# Side-chain swaps in a minibinder against a bacterial phosphatase domain

The target is a phosphotyrosine protein phosphatase I domain-containing protein from Bacteria candidate phyla.

Target sequence: MRTILLVCHANTARSVMAQALLQRMLAERDALEGVRIRSGGIAPYARDGMLPSLDARIVLREEGIHLGEDDLVSTDLKRHRHLLAEADLIVTMTVQQKHMVEDFAEARGRPVLTLRELAGEEGDIGDPATQGEEAFRACRDEIRRCLERSVDRLLLALST

Starting binder: MTKEELLEIIKKEFPKYYEDIAEVIDDFDFEDEADKRAFLAFVMNLTQYKNKELISVVEEFLQ

Predicted structure:
């Protein structure tokens, strides 16, 4: 079993979309066996059990992804540090979040990359919060693009 | 409006959300624009966009 942990600030938008899109992408490639996809929030204000943001649910539904009542509720990584220690790969949405993760002893020795770094780029996935559906749609598309460019690297990291 | 004034309004008029907001409000730097957006986003998500009155009060606080 190999685990990828997707991280953003609150785990209600960017990392939720990344988790959902990655799950579908790997399922379509028949590549989910032995793989666990998790997500969490690293911000001081991250909390367990918050529902995905409304705009995230809307733009995922446009892709045919329908989140149920208990699907992809948030996880506060500060309260679930074992998720950092158990991850075979940690992927953050921003450079700031990468550094926040790296400050935890539980992340020691774990590969930590931003999503753009995984895709062979630099920089951040911007936070679409409060900016409406078009911003969330653009964010979803950028996350999907980065995941698609990262798929071979992801499969290699998750197979070893 | 000050943070203390905001919390007092929430405690009196929106008590359902008071404890959740009070628990996290000190984790935001209200001089930082990204943290202002993050706090607004937290309240919008906490209420699932269903309490426009509270959201408006928070928007006023963040001005």
């Amino acid at each position: 079993m190999r685990t990828i942990l997707l991280v953003c600030h609150a785990n209600t938008a960017r990392s939720v979309m990344a988790q959902a899109l990655l799950q579908r992408m790997l399922a379509e490639r028949d590549a989910l066996e032995g793989v666990r996809i998790r997500s969490g929030g690293i911000a001081p204000y991250a909390r367990d059990g918050m529902l995905p943001s409304l705009d995230a649910r809307i733009v995922l539904r446009e892709e045919g992804i329908h989140l149920g009542e208990d699907d992809l509720v948030s996880t506060d990584l500060k309260r679930h540090r074992h998720l950092l220690a158990e991850a075979d790969l940690i992927v953050t949405m921003t450079v700031q979040q990468k550094h926040m993760v790296e400050d935890f002893a539980e992340a020691r020795g774990r590969p930590v990359l931003t999503l753009r770094e995984l895709a062979g780029e630099e920089g951040d996935i911007g936070d679409p919060a409060t900016q409406g559906e078009e911003a969330f749609r653009a964010c979803r598309d950028e996350i999907r693009r980065c995941l698609e460019r990262s798929v071979d690297r992801l499969l290699l990291a998750l197979s070893t | 409006m000050t943070k203390e004034e905001l919390l007092e309004i929430i405690k009196k008029e929106f008590p359902k959300y008071y404890e959740d907001i009070a628990e996290v409000i000190d984790d935001f730097d209200f001089e930082d624009e990204a943290d202002k957006r993050a706090f607004l986003a937290f309240v919008m998500n906490l209420t699932q966009y269903k309490n426009k009155e509270l959201i408006s009060v928070v928007e006023e606080f963040l001005q």

All structures and outcomes here are computed predictions, and none has been measured experimentally.

## 1. L46I/Y49D

The L46I/Y49D form is predicted to perform better than the starting binder. Position 46, in the binder's third helix, only grazes target M50 with either side chain, and loop position 49 rests against target L54 as either tyrosine or aspartate. These contacts do not explain the gain. Both swaps carry forward as the working design.

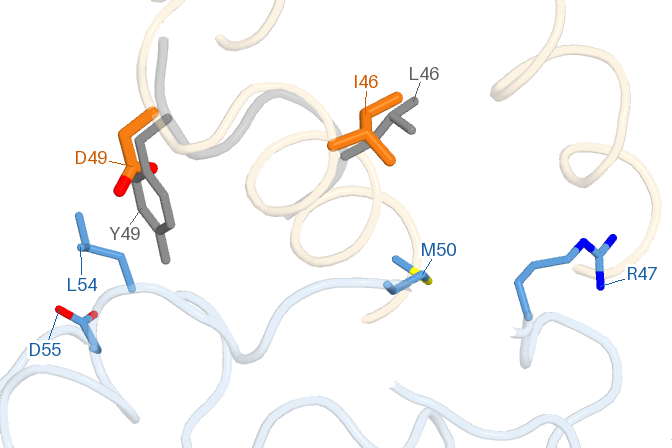
L46I/Y49D near target R47, M50, L54 and D55, with old side chains gray, new ones orange and target residues blue. Dashes in these pictures mark polar contacts in a single prediction; some don't hold up in repeat predictions, and the text doesn't count them.

## 2. V24R/Q48F

Predicted affinity for V24R/Q48F drops sharply. In the binder's second helix, arginine keeps valine's contact with target R47 but puts like charges together. In the loop, phenylalanine still meets target L51 but cannot make glutamine's hydrogen bond to target R57, and binder D49 loses target L54. Either swap could be costly.

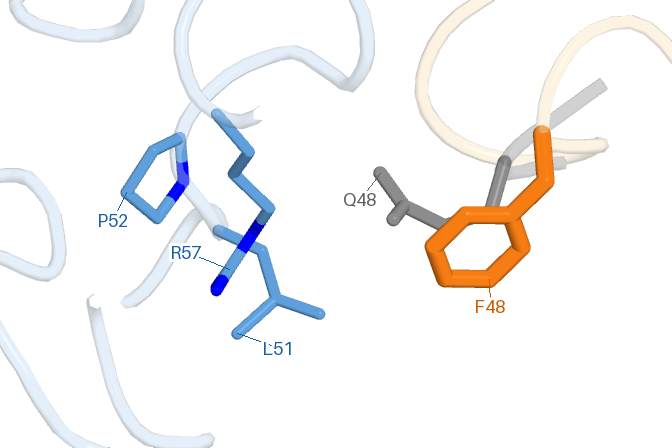
Q48F with target L51, P52 and R57.

## 3. V24Q/F28W

V24Q/F28W is likely a setback. Glutamine adds hydrogen bonds to target R47 and the backbone of target Y45, while tryptophan in the binder's loop lies against Y45 as phenylalanine does. The contacts give no clear cause, though new hydrogen bonds may not repay the cost of stripping water from polar groups.

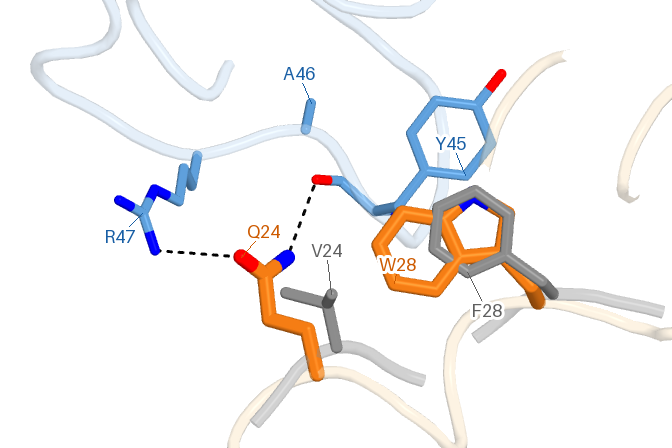
V24Q/F28W with target Y45, A46 and R47.

## 4. L40R/F42N

The L40R/F42N form is expected to perform far worse than the working design. On the binder's third helix, L40 normally meets target T130 and F42 covers target M50. With both hydrophobic side chains made polar, the binder cannot be placed reliably, so the new contacts are unknown.

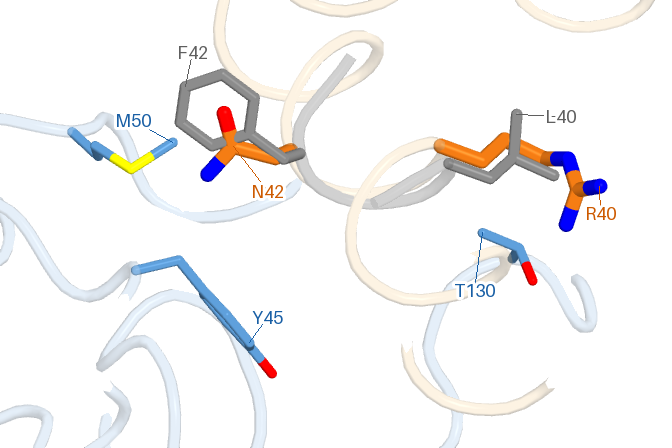
L40R/F42N with target Y45, M50 and T130.

## 5. L40M/F42T

Predicted affinity for L40M/F42T stays about the same. Methionine preserves the contact with target T130, while the small threonine only brushes target Y45 and M50. Binder E23 and V24 gain contacts with target R47 and Y45, respectively, perhaps compensating for the missing ring. Neither swap is kept.

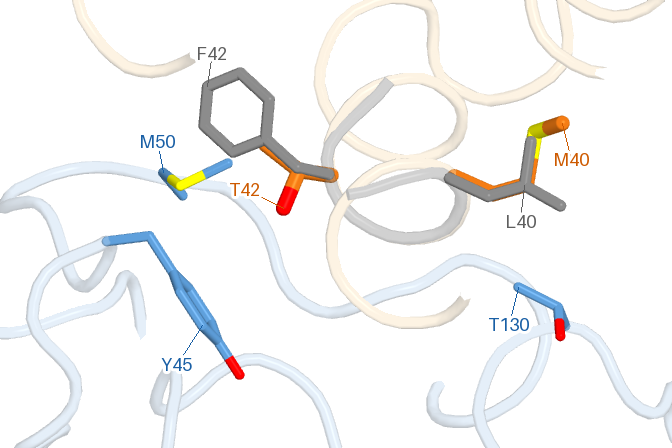
L40M/F42T with target Y45, M50 and T130.

## 6. A41Q/N45D

A41Q/N45D is likely an improvement. Both sit in the binder's third helix. Where alanine hardly reaches the target, glutamine lies against target A129 and hydrogen-bonds to the T130 backbone. Aspartate trades asparagine's contacts with target M50 and the L51 backbone for hydrogen bonds to target T12 and S53, whose hydroxyls suit a carboxylate.

Binder Q48 also gains a hydrogen bond to the backbone of target P52, although binder D49 now sits near the like-charged target D55. The richer polar network plausibly explains the gain, and both swaps join the working design.

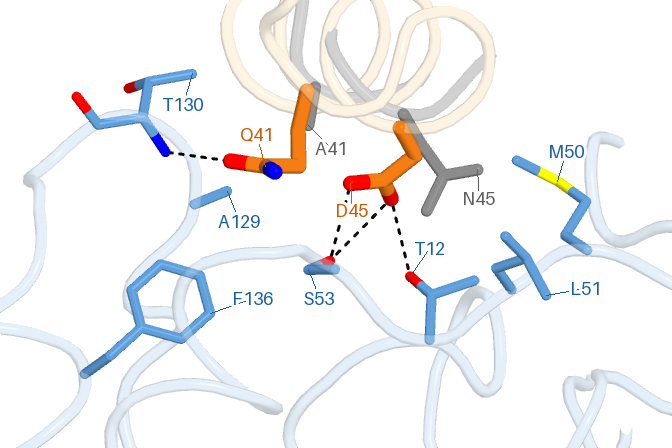
A41Q/N45D with target T12, M50, L51, S53, A129 and T130.

## 7. M44L/D45N

The M44L/D45N form is predicted to perform worse than the working design. Leucine, in the third helix, keeps methionine's contact with target T130, and asparagine keeps the hydrogen bonds to target T12 and S53. Around target R47, binder D20 and E23 lose their salt bridges and F42 loses contact, while D27 gains a bridge and E23 a backbone hydrogen bond. That rearrangement, or weaker bonds from a neutral amide, may be responsible.

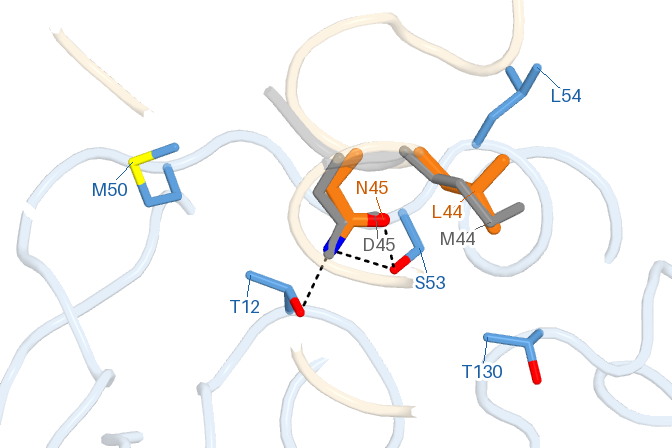
M44L/D45N with target T12, M50, S53 and T130.

## 8. R37M/D49M

Predicted affinity for R37M/D49M is essentially unchanged. Methionine at third-helix position 37 settles against target T130, which arginine only skims. Methionine at 49 keeps the contact with target L54 and removes the like-charge pairing with target D55. These apparent gains bring no net benefit, and neither swap is kept.

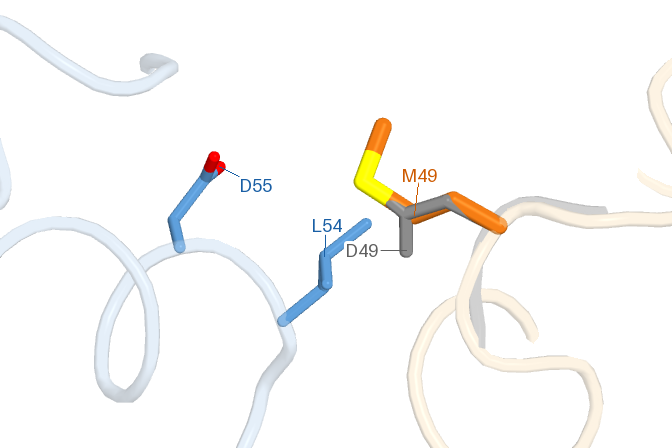
D49M with target L54 and D55.

## 9. R37Q/F42M

R37Q/F42M is likely a major setback. Glutamine gains a hydrogen bond to target T130, while methionine keeps target M50 but trades R47 for Y45. An aromatic ring is a good partner for arginine, yet the tolerated threonine in variant 5 has no ring either, so the size of the loss is unexplained.

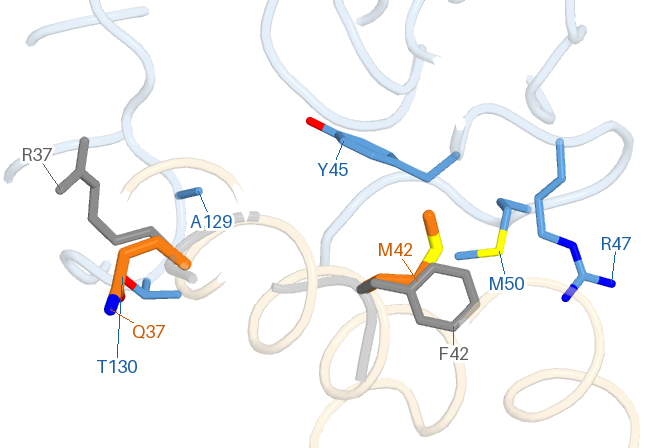
R37Q/F42M with target Y45, R47, M50, A129 and T130.

## 10. V24F/M44Y

The V24F/M44Y form is expected to fall far short of the working design. The new rings keep the old partners, target R47 for position 24 and target T130 for 44, but binder E23 loses its salt bridge to R47. The added bulk may disturb the fit.

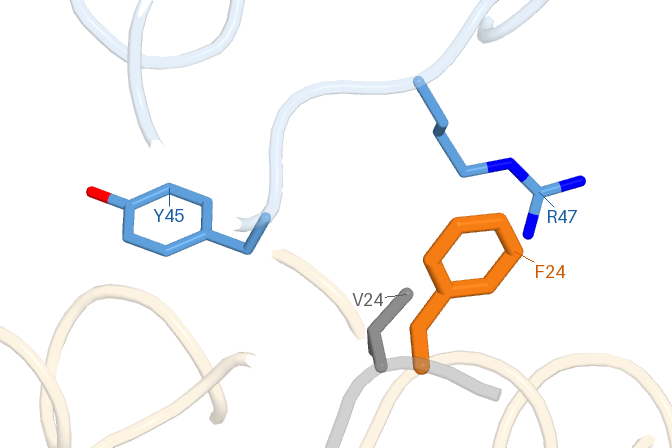
V24F with target Y45 and R47.

## 11. D45T/D49R

Predicted affinity for D45T/D49R falls steeply. Threonine touches target T12, M50 and S53 but lacks aspartate's hydrogen bonds. Arginine stays against target L54 and forms a salt bridge with target D55, while binder M44 loses target T130. The new charge pair apparently cannot offset the losses.

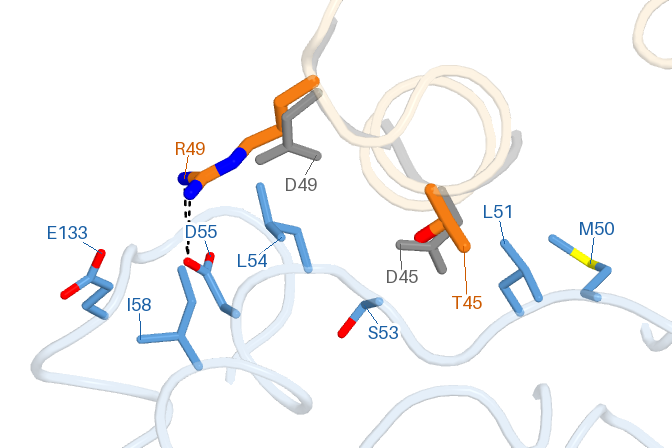
D45T/D49R with target M50, S53, L54 and D55.

## 12. Q41E/I46T

Q41E/I46T is likely a large step backward, with no dependable bound structure. Glutamate lacks the amide donor that binder Q41 may use to bond to the target T130 backbone. Binder I46 only grazes target R47 and M50, so a polar threonine there might instead unsettle the binder's own fold.

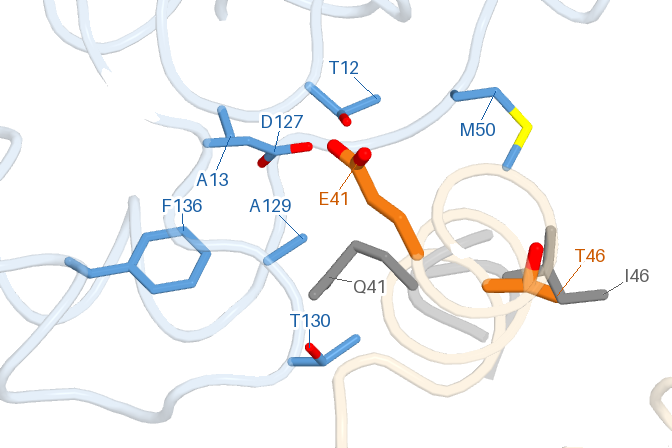
Q41E/I46T with target T12, M50, D127, A129 and T130.

## 13. F42L/Q48F

The F42L/Q48F form is predicted to perform far worse than the working design, and its placement is uncertain. Leucine removes the ring that lies against target R47 and M50. Phenylalanine at 48 cannot supply glutamine's hydrogen bonds to target R57 and the P52 backbone. Q48F also appears in variant 2, making it a suspect, though it is never tried alone.

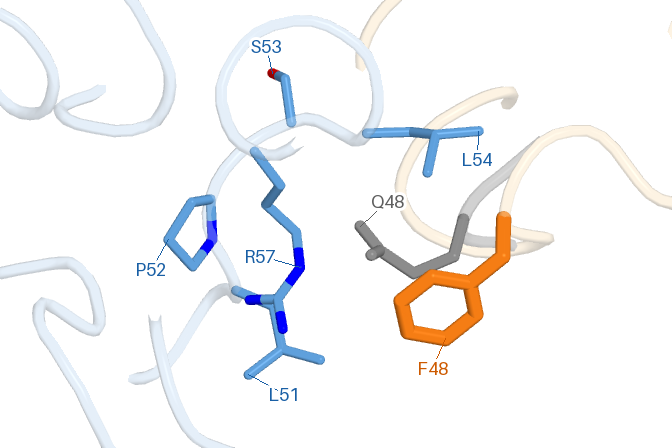
Q48F with target L51, P52, S53, L54 and R57.

## 14. D45E/Q48V

Predicted affinity for D45E/Q48V drops heavily, and no trustworthy binding arrangement emerges. Glutamate keeps the charge but may be too long for the site between target T12 and S53. Valine can neither reach as far as glutamine nor replace its hydrogen bonds to target P52 and R57.

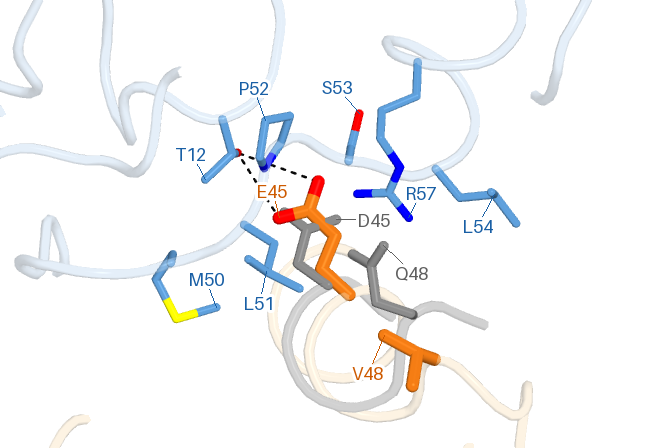
D45E/Q48V with target T12, L51, P52, S53 and R57.

## 15. F28L/D49F

F28L/D49F is likely a severe setback. Leucine still meets target Y45, and phenylalanine meets target L54 without the repulsion from target D55, but binder M44 loses target T130. Giving up ring-to-ring contact with Y45 may matter, although these modest changes do not fully explain the drop.

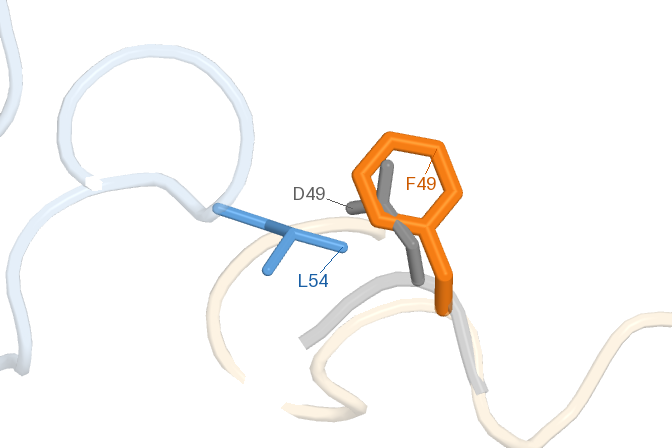
D49F with target L54.

## 16. R37M/L40K

The R37M/L40K form is expected to perform on a par with the working design. Methionine again reaches target T130, and lysine keeps leucine's contact there, probably through its long hydrocarbon stem. Positive charge at 40 therefore seems insufficient to explain variant 4. The working design stays as it is.

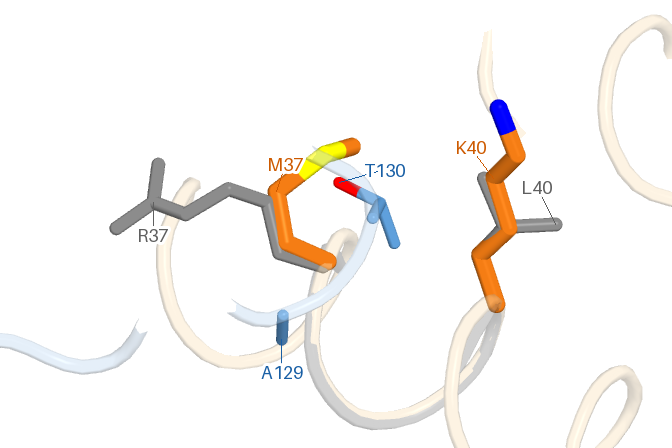
R37M/L40K with target A129 and T130.

## 17. Q41S/Q48G

Predicted affinity for Q41S/Q48G goes down markedly. Serine only skims target A129 and T130, losing the backbone hydrogen bond. Glycine gives up target L51, P52 and R57 for a faint touch on L54. The length of both glutamines probably helps them span the gap to their partners.

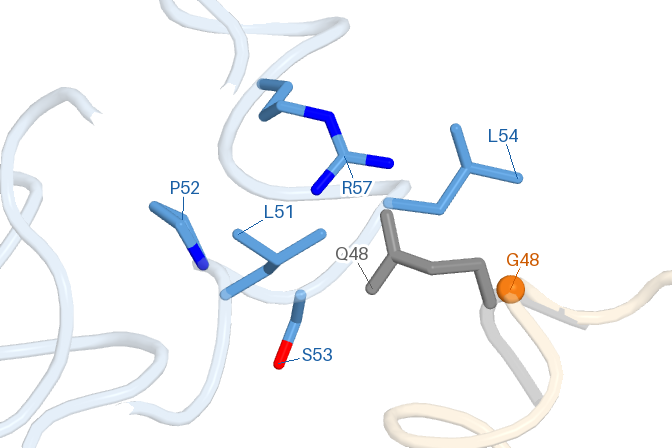
Q48G with target L51, P52, L54 and R57.

## 18. F28V/F42Y

F28V/F42Y is likely a step down. Valine scarcely reaches target Y45, and tyrosine keeps target M50 but loses R47. The salt bridge to R47 from binder D20 gives way to one from D27, while binder E23 gains a backbone hydrogen bond to R47 and V24 meets Y45. These adjustments seem not to repay the lost ring contacts.

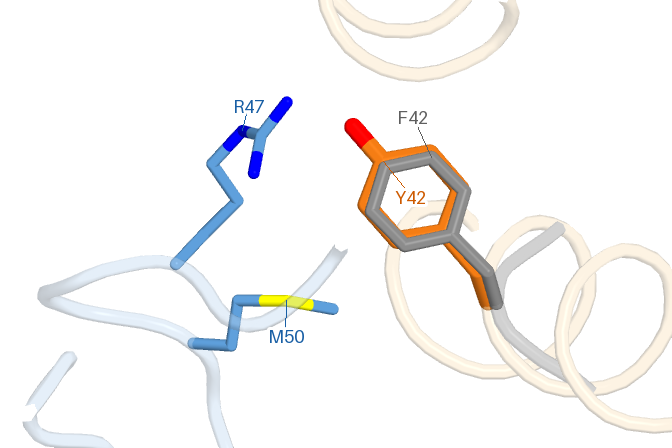
F42Y with target R47 and M50.

## 19. A38F/L40N

The A38F/L40N form is predicted to perform far worse than the working design. In the third helix, phenylalanine keeps alanine's contact with target Y45 and extends to target H9 and D127, while asparagine still meets target T130. The ring may crowd its site, or the short, polar asparagine may weaken the helix.

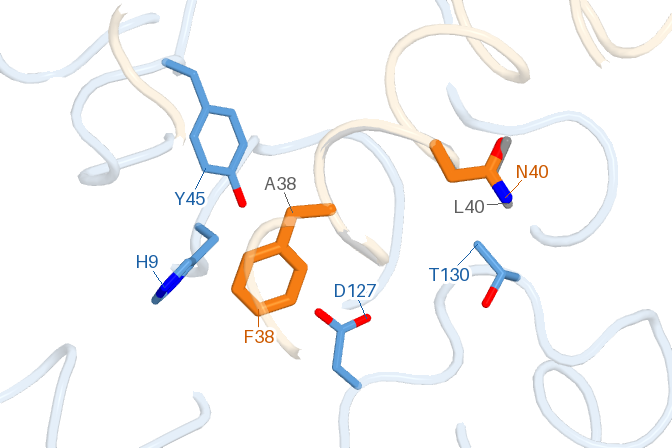
A38F/L40N with target H9, Y45, D127 and T130.

## The final design

The best design overall is variant 6, carrying A41Q/N45D/L46I/Y49D. Its interface is modelled with confidence, and it is predicted to bind far better than the starting binder.

Final binder: MTKEELLEIIKKEFPKYYEDIAEVIDDFDFEDEADKRAFLQFVMDITQDKNKELISVVEEFLQ

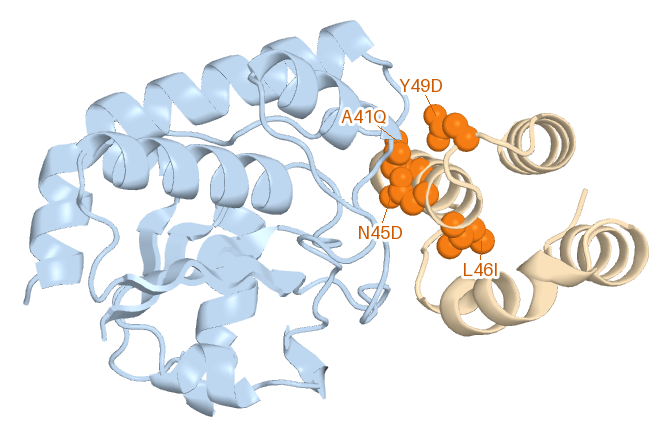
The final complex, with the target pale blue, the binder pale orange and side chains that differ from the start as orange spheres.

## What this target wants from a binder

Since the swaps come in pairs, preferences at single positions are inferences. The predictions favor a polar network: glutamine at binder 41 for the target T130 backbone, a short aspartate at 45 for target T12 and S53, and glutamine at 48 for target L51, P52 and R57. Every variant that replaces one of these does worse.

Around target P44, Y45, R47 and M50, they favor acidic binder D20, E23 and D27, compact V24 and A38, and phenylalanine at 28 and 42, although threonine at 42 is tolerated alongside L40M. Target T130 suits methionine at binder 44 and a side chain with a substantial hydrocarbon portion at 40, such as leucine, methionine or lysine. Binder 49, beside target L54, accommodates aspartate or methionine, and 37 accepts arginine or methionine.

The predictions argue against extra bulk at binder 24, 38 and 44, positive charge facing target R47, and shortened or nonpolar replacements for the glutamines. They give little reason to trade the existing network for a new hydrogen bond or salt bridge elsewhere.